# Designing an antibody Fv against a bacterial copper chaperone

This site asks a binder to satisfy different kinds of chemistry in a small space. Methionines and cysteines offer a largely nonpolar patch, while the histidines, charged side chains and exposed backbone around them need polar partners. The target is a copper chaperone from the Terrabacteria group, possibly a single domain of it.

Target: MIQTTIHIDGMMCGMCEAHINDAIRKAFSVKKVSASHGKGTAVVLSEEPLDESQLKHIIDETGYTFVSAQVGEPRKRFLGLF

Starting design: VH: QVQLVQSGAEVKKPGSSVKVSCKASGGTYISISSSWVRQAPGQGLEWMGWIIPISGSTNYAQKFQGRVIITADESSNTAYMELNSLKSEDTAVYYCAKLVIGRKKVDGKEKPSLKEIWGQGTMVTVSS VL: DIVLTQTPLSLPVSLGDQASISCRSSQSLLDSDGSNYLHWYLQKPGQSPKLLIYKASNRASGVPDRFSGSGSGTDFTLKISRVEAEDLGVYFCSQTWSTKLWTFGAGTKLELK

A model of the two together, with the target as the first chain:
Amino acid sequence: MIQTTIHIDGMMCGMCEAHINDAIRKAFSVKKVSASHGKGTAVVLSEEPLDESQLKHIIDETGYTFVSAQVGEPRKRFLGLF
Amino acid sequence: QVQLVQSGAEVKKPGSSVKVSCKASGGTYISISSSWVRQAPGQGLEWMGWIIPISGSTNYAQKFQGRVIITADESSNTAYMELNSLKSEDTAVYYCAKLVIGRKKVDGKEKPSLKEIWGQGTMVTVSS
Amino acid sequence: DIVLTQTPLSLPVSLGDQASISCRSSQSLLDSDGSNYLHWYLQKPGQSPKLLIYKASNRASGVPDRFSGSGSGTDFTLKISRVEAEDLGVYFCSQTWSTKLWTFGAGTKLELK
């Protein structure tokens, strides 16, 4: 299980979070996704790596701005959130 | 620049259904959500539900659950609200409201910008 | 459910007066991002509602600075420093703290004495 943390500019409310979550679920096979407008991030759990070029494309097409992505091992507290 | 145009007024009999359309035109934007809000004559605003067009996910106010169907056609930038089993108390102006995201220049850079846009309203009259 | 209670329901004024409208929420609208998800709308006769103030205190684009919003948690106020004829109509507060429920207050009619 792979955790990807995506930094996104332009999320300003809970509906922005829902929009991002749904865009990521539509474009990628993911176990879980959780966007936070307060942190400016979307945290994704997936069995396969997410291609950064595709991530940028999908996020930019939503009207928000892709800033960066970091790959790491899932932490127990993030697993509890899902 | 972006405008929401709703379908025209309708007169309906009790027990029938109505489907109101809401088309966005003008400008470049991406729809985050489309909501429907109604207002009976002389009354306040009453939210009915929303849709997130990219996924088709919906959420309905409990009062309308089972009677309302909200849909979206993203290719035509049009949202729809269908209300079934009409009653006289459903006589109201029905508004669509969209939350959209676009781009705005800040210090020479394009940044995401949120905007809320309302349609002109559609009068639906339910009478025998 | 989140209930918004507006007072007064009717506010007669003369042009040039200050006006103050209250909105009280049955639960806190303060989000973990530090913002209050309470908004103010004006509906002029025969028109759709128009956003005036979002997140308690931020003026929407094109809204004159005589409009100001304040408050946090459960108690919110909209103020108009000098009422103009174009400000007449019904003011609604609304909340989007919950993405599952968009709620409106009953409205406050701002009208000439």
């Amino acid at each position: 299980m792979i955790q990807t943390t995506i930094h996104i500019d332009g999320m300003m409310c809970g509906m922005c979070e829902a929009h991002i979550n749904d865009a990521i679920r539509k474009a990628f096979s993911v176990k879980k996704v959780s966007a936070s407008h307060g942190k400016g991030t979307a945290v994704v759990l997936s069995e396969e790596p997410l291609d950064e070029s595709q991530l940028k494309h999908i996020i930019d097409e939503t009207g928000y701005t892709f800033v960066s992505a970091q790959v790491g091992e899932p932490r127990k507290r993030f697993l509890g959130l899902f | 620049q972006v405008q929401l145009v709703q379908s025209g007024a309708e007169v309906k009999k009790p027990g029938s259904s109505v489907k109101v359309s809401c088309k966005a035109s003008g400008g470049t934007y991406i729809s985050i959500s489309s909501s429907w809000v109604r207002q009976a004559p002389g009354q306040g605003l009453e939210w009915m539900g929303w849709i997130i067009p990219i996924s088709g996910s919906t959420n309905y106010a409990q009062k309308f659950q089972g009677r309302v169907i909200i849909t979206a056609d993203e290719s035509s930038n049009t949202a729809y609200m269908e209300l079934n089993s009409l009653k006289s108390e459903d006589t109201a102006v029905y508004y669509c409201a969209k939350l959209v995201i676009g781009r705005k220049k800040v210090d020479g850079k394009e940044k995401p910008s949120l905007k809320e846009i309302w349609g002109q309203g559609t009068m639906v009259t339910v009478s025998s | 459910d989140i209930v918004l209670t507006q007072t007064p329901l009717s506010l007669p004024v003369s042009l040039g007066d200050q006006a103050s409208i209250s909105c009280r929420s049955s639960q806190s609208l303060l989000d973990s991002d530090g913002s209050n998800y309470l908004h103010w709308y004006l509906q002029k006769p025969g028109q759709s509602p128009k956003l005036l103030i979002y997140k308690a205190s931020n003026r929407a684009s094109g809204v004159p600075d005589r409009f100001s919003g304040s408050g946090s948690g459960t108690d919110f106020t909209l103020k108009i420093s000098r009422v103009e004829a174009e400000d007449l109509g019904v003011y609604f507060c609304s909340q989007t703290w919950s993405t599952k429920l968009w709620t409106f207050g009953a409205g406050t009619k701002l009208e000439l004495k």

HC and LC denote the binder's heavy and light chains, each numbered sequentially. All structures and outcomes here are computed rather than measured, and the predictions may be mistaken.

Initially, the first two HC loops lie against the target helix carrying M15, H19 and D22. CDR-H3 reaches target G10, C16 and Y64, while CDR-L1 meets target H37. Each trial modifies the running best, beginning with the starting design, and is compared with it.

## 1. LC position 100

The replacement is K to E at LC position 100, in CDR-L3, where the lysine has no steady target contact. When it is modeled, the complex is greatly destabilized, and the running best stands. No reliable pose emerges. Direct contacts do not explain this, though the charge reversal may disturb the loop or its electrostatic surroundings.

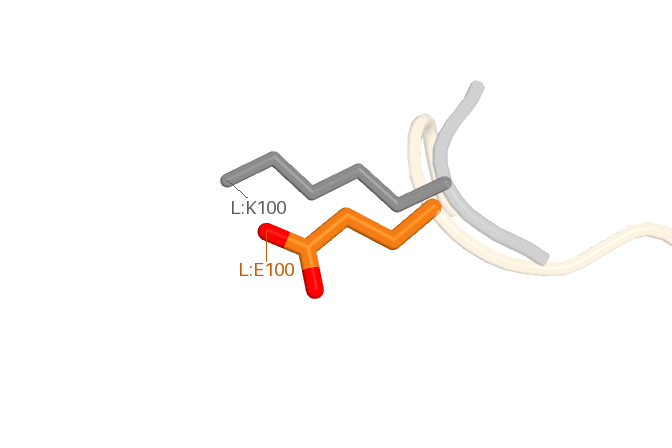
LC K to E at position 100, overlaid on the earlier pose, with the old side chain gray, the new one orange and no target residue (blue in close-ups) near enough to draw. Here and below, any dashes link polar atoms that lie close in one sampled model; the text goes by what most predictions agree on, which may be fewer bonds.

## 2. HC positions 32 and 55

This trial combines I to L at HC position 32 with S to H at HC position 55. The isoleucine rests against target M15 and H19, and the serine nestles against target D22 and hydrogen-bonds to it. Owing to the pair, the predicted complex weakens sharply, and neither is kept. The binding arrangement becomes uncertain. Altered branching or the bulkier histidine could spoil the fit along the helix, but their effects cannot be separated here.

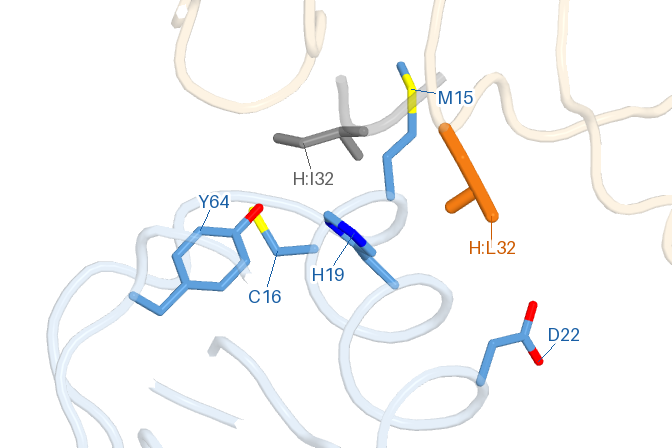
HC I to L at position 32, with target M15, C16, H19, D22 and Y64.

## 3. HC positions 33 and 54

The replacements are S to A at HC position 33, which grazes target M15, and I to L at HC position 54, which lies against target A23. Together they greatly reduce predicted affinity and are dropped. Without a dependable pose, the lost hydroxyl cannot be weighed against the reshaped hydrophobic side chain.

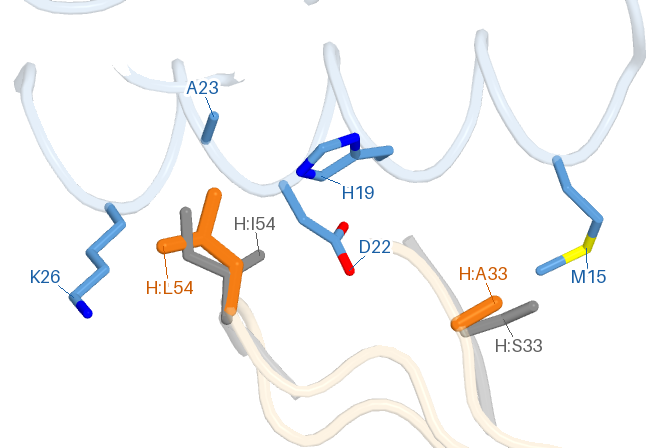
HC S to A at position 33 and I to L at position 54, overlaid on the earlier pose near target M15, H19, D22, A23 and K26.

## 4. HC position 54

Here I to L at HC position 54, the CDR-H2 residue facing target A23, is made alone. It is expected to weaken the complex severely, so the starting design stays. Again the Fv cannot be placed reliably. Leucine alone is enough to cause the loss in this background, which leaves the effect of alanine at HC position 33 unknown.

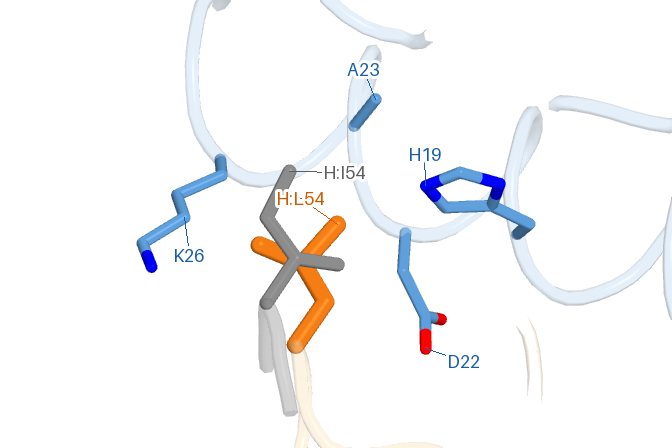
HC I to L at position 54, with target H19, D22, A23 and K26.

## 5. LC position 96

The replacement is T to D at LC position 96, a CDR-L3 residue with no lasting target contact. When it is applied, binding should strengthen, and this variant becomes the running best. The aspartate makes no steady contact either, and LC D33 stops packing against target H37. The contacts do not account for the gain, which may arise indirectly through loop shape or charge.

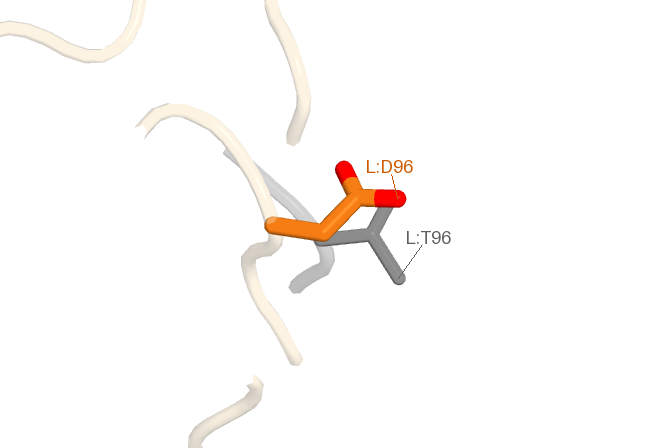
LC T to D at position 96, with no target residue close enough to draw.

## 6. HC position 55

The replacement is S to T at HC position 55, the hydrogen-bond partner of target D22. When it is modeled, the complex is heavily destabilized and has no trustworthy pose, so serine stays. Threonine retains a hydroxyl, but its extra methyl may crowd the site or turn that hydroxyl away. Tight space would also fit the earlier result involving histidine.

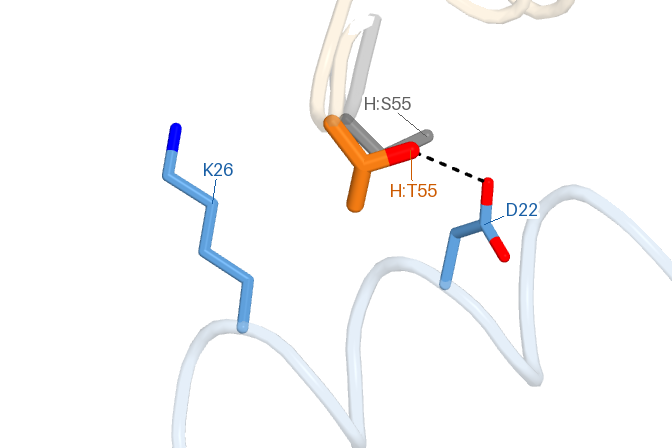
HC S to T at position 55, with target D22 and K26.

## 7. HC position 101

The replacement is I to L at HC position 101, where CDR-H3 leans on target G63 and Y64. Owing to this change, the computed complex weakens considerably, and isoleucine is retained. Leucine touches the same residues, but HC R103 loses its hydrogen bonds to target T65 and the Y64 backbone. Isoleucine's branching near the backbone may help hold the loop in position.

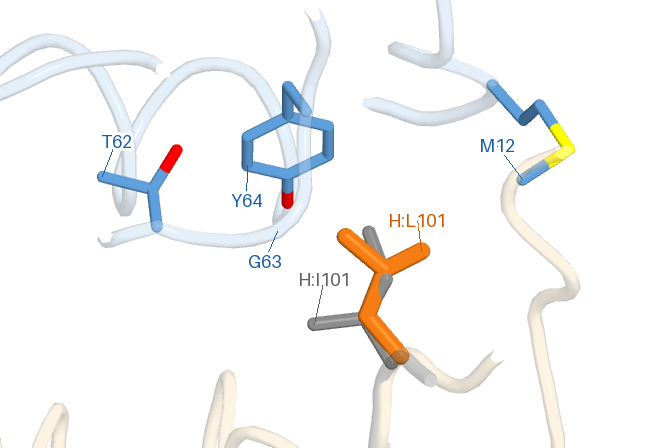
HC I to L at position 101, with target M12, T62, G63 and Y64.

## 8. HC position 32

Now I to L at HC position 32, against target M15 and H19, is tested alone. The substitution markedly reduces predicted affinity and is discarded. No convincing pose remains, as in trial 2, so that loss need not have depended on the histidine. Since the side chains are isomers, shape probably matters here beyond hydrophobicity.

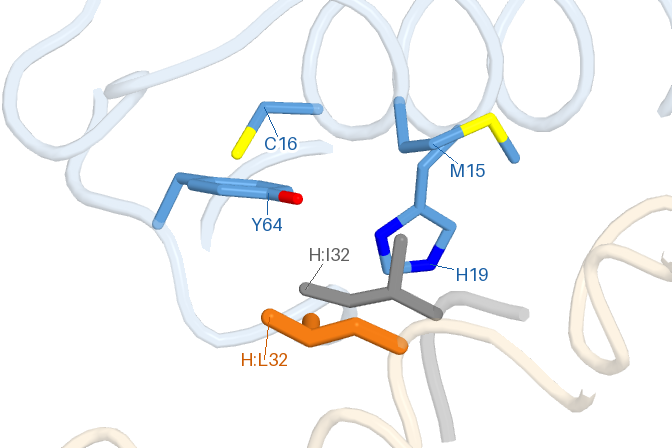
HC I to L at position 32, overlaid on the earlier pose near target M15, C16, H19 and Y64.

## 9. HC position 99

The replacement is L to D at HC position 99, a CDR-H3 residue that only brushes target C13 and M15. It is expected to weaken the complex drastically, and leucine stays. The pose is left unresolved. A carboxylate is costly to strip of water, and this largely nonpolar patch probably offers little compensation.

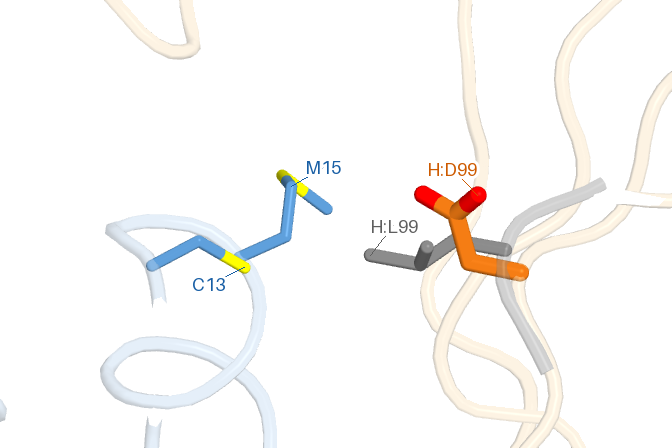
HC L to D at position 99, with target C13 and M15.

## 10. HC position 114

The replacement is L to F at HC position 114, which sits against target M12 and C16. When it is applied, binding should weaken greatly, so the running best is unchanged. The ring keeps those contacts and reaches target G10 and Y64, but HC P112 loses its packing on Y64. Phenylalanine seems to gain its wider reach by displacing a neighbor.

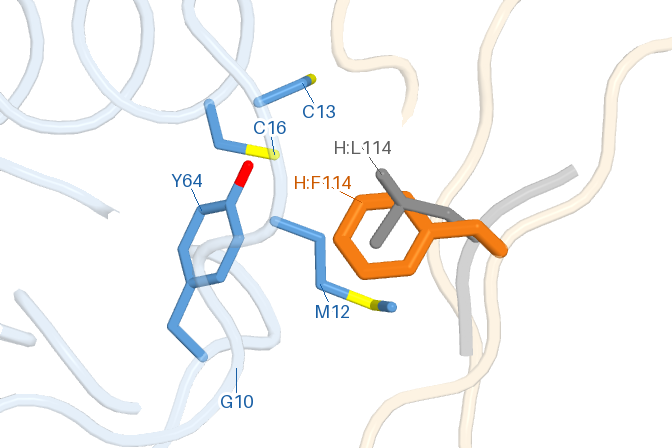
HC L to F at position 114, with target G10, M12, C13, C16 and Y64.

## 11. LC position 37

The replacement is Y to E at LC position 37, in CDR-L1. In the running best, this tyrosine hydrogen-bonds to target H37. When the change is modeled, the complex is stabilized, and glutamate is carried forward alongside LC D96. It only skims target H37, so no new bond explains the gain. Removing the bulky ring may let the surrounding loops settle better.

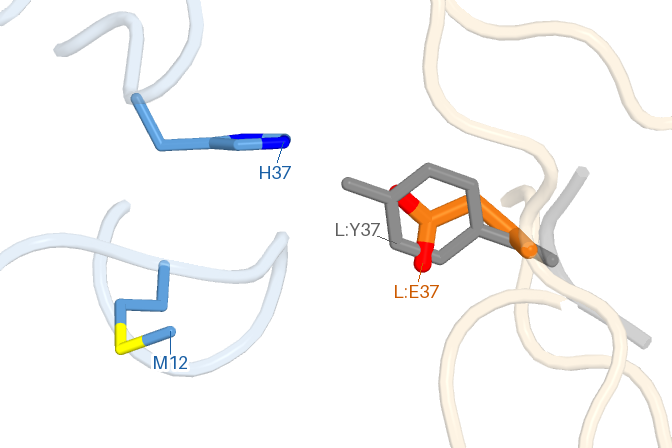
LC Y to E at position 37, with target M12 and H37.

## 12. HC position 54

I to L at HC position 54 returns in the updated background. The isoleucine contacts target A23, and its backbone now hydrogen-bonds to target K26. With this replacement, the predicted complex stays about as stable as before, and isoleucine is kept. Leucine preserves those interactions and also packs against K26, while HC R103 loses a hydrogen bond to the target G63 backbone. The contrast with trial 4 suggests that the LC changes have made the interface more tolerant.

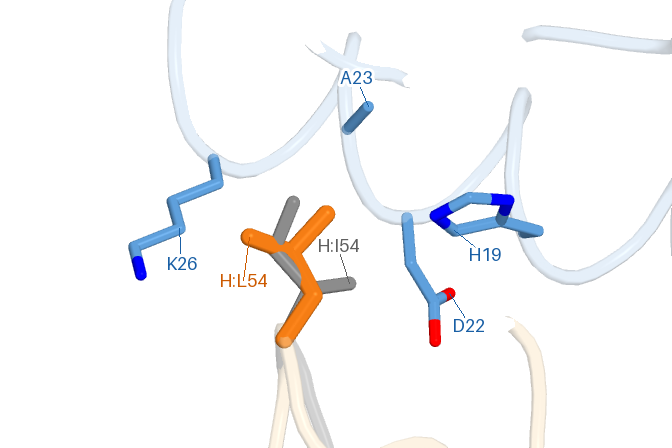
HC I to L at position 54, with target H19, D22, A23 and K26.

## 13. LC position 102

The replacement is W to Y at LC position 102, a CDR-L3 residue without a persistent target contact. The substitution is roughly neutral for predicted affinity and is not adopted. Tyrosine makes only glancing contact with target M15. Either aromatic ring appears adequate at this margin of the interface.

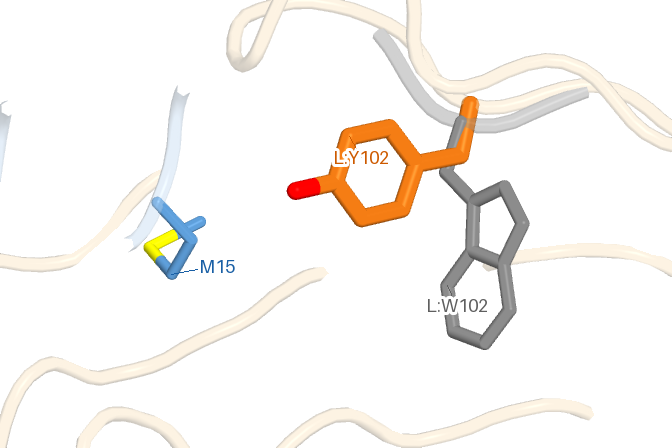
LC W to Y at position 102, with target M15.

## 14. HC position 57 and LC position 99

This trial pairs S to R at HC position 57 with T to I at LC position 99. The serine scarcely reaches target D22, while the threonine lies against target G14 and M15. The pair is expected to strengthen the complex, and both enter the running best.

Arginine forms a salt bridge with target D22, although it also approaches the like-charged target R25. Isoleucine keeps the threonine's contacts with a fully nonpolar side chain, and HC S33 and L99 now pack against target M15. Charge pairing and a snugger methionine enclosure are both plausible causes, but neither replacement is tested alone.

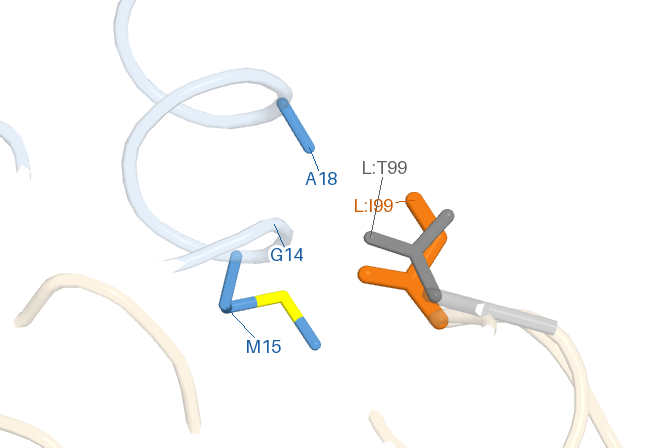
LC T to I at position 99, with target G14, M15 and A18.

## 15. LC position 37

The replacement is E to M at LC position 37, where glutamate lightly touches target H37. When it is applied, binding should persist essentially unchanged, and glutamate stays. Methionine grazes target C13, and LC D33 loses its hydrogen bond to target H37. Negative charge therefore looks dispensable here, consistent with the earlier gain coming from removal of the tyrosine ring.

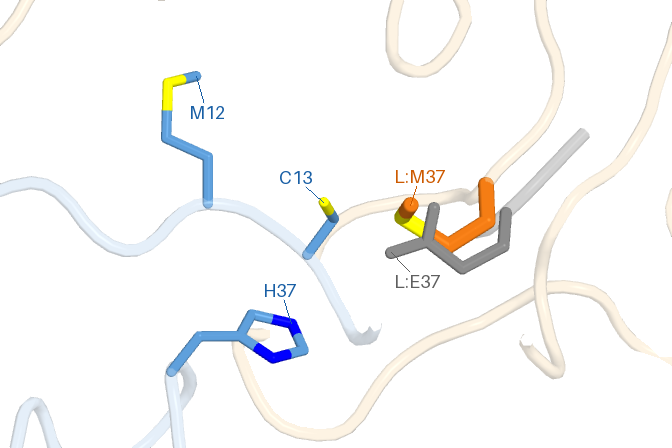
LC E to M at position 37, with target M12, C13 and H37.

## 16. HC positions 33 and 52

The replacements are S to H at HC position 33 and I to F at HC position 52. Both original residues contact target M15, and the isoleucine also meets target A18. When the pair is modeled, the complex is destabilized, and neither is retained. The rings keep those contacts, but HC I54 picks up packing on target H19 and D22 and loses its backbone hydrogen bond to target K26. Added bulk may shift CDR-H2 along the helix, though neither ring can be singled out.

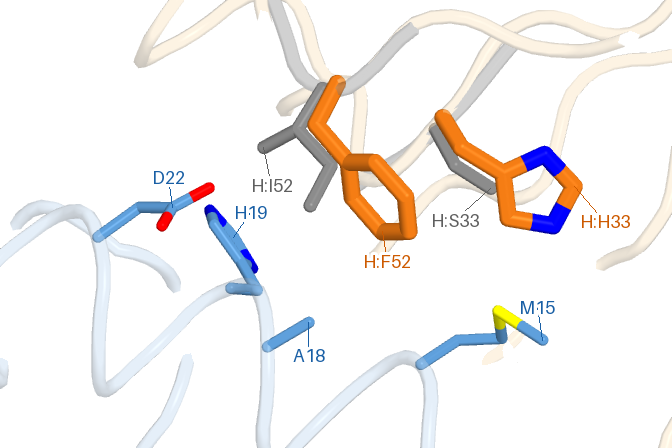
HC S to H at position 33 and I to F at position 52, with target M15, A18, H19 and D22.

## The resulting design

The overall best comes from trial 14. It carries S to R at HC position 57, Y to E at LC position 37, T to D at LC position 96 and T to I at LC position 99. Its interface is modeled with confidence, and it is predicted to bind far better than the starting design.

Final design: VH: QVQLVQSGAEVKKPGSSVKVSCKASGGTYISISSSWVRQAPGQGLEWMGWIIPISGRTNYAQKFQGRVIITADESSNTAYMELNSLKSEDTAVYYCAKLVIGRKKVDGKEKPSLKEIWGQGTMVTVSS VL: DIVLTQTPLSLPVSLGDQASISCRSSQSLLDSDGSNELHWYLQKPGQSPKLLIYKASNRASGVPDRFSGSGSGTDFTLKISRVEAEDLGVYFCSQDWSIKLWTFGAGTKLELK

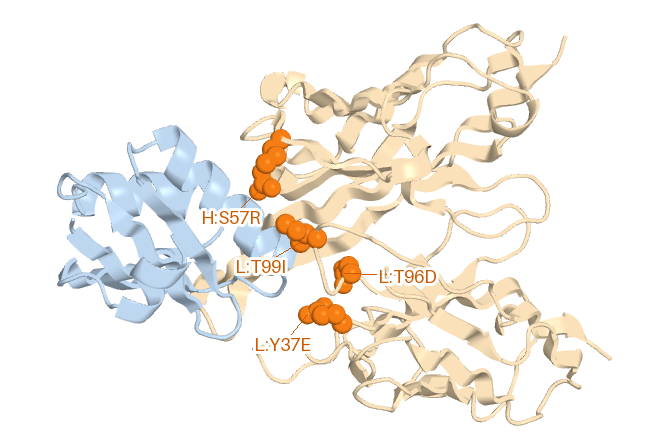
The whole final complex, with the target pale blue, the binder pale orange and side chains that differ from the start as orange spheres.

## What this target wants

The predictions favor a close, mostly nonpolar enclosure of target M15, formed by HC I32, S33, W50, I52 and L99 together with LC I99. Beside it, they favor aliphatic packing: HC I30 on target T62, HC I54 on A23, HC I101 and P112 on Y64, and HC L114 on C16.

Polar partners belong around the edge. Target D22 is served by a small hydroxyl at HC position 55 and a positive charge from HC R57, although the arginine's separate benefit is unproven. LC D31 and D33 hydrogen-bond to target H37, and LC K55 to the target M12 backbone. The models prefer a flexible, nonaromatic side chain at LC position 37 and aspartate at LC position 96.

The predictions argue against acidic residues at HC position 99 or LC position 100, extra bulk at HC positions 55 or 114, and rings introduced together at HC positions 33 and 52. They also disfavor leucine at HC positions 32 and 101, while at HC position 54 its cost depends on the background. Overall, they favor preserving the fit of neighboring loops over adding contacts at a single residue.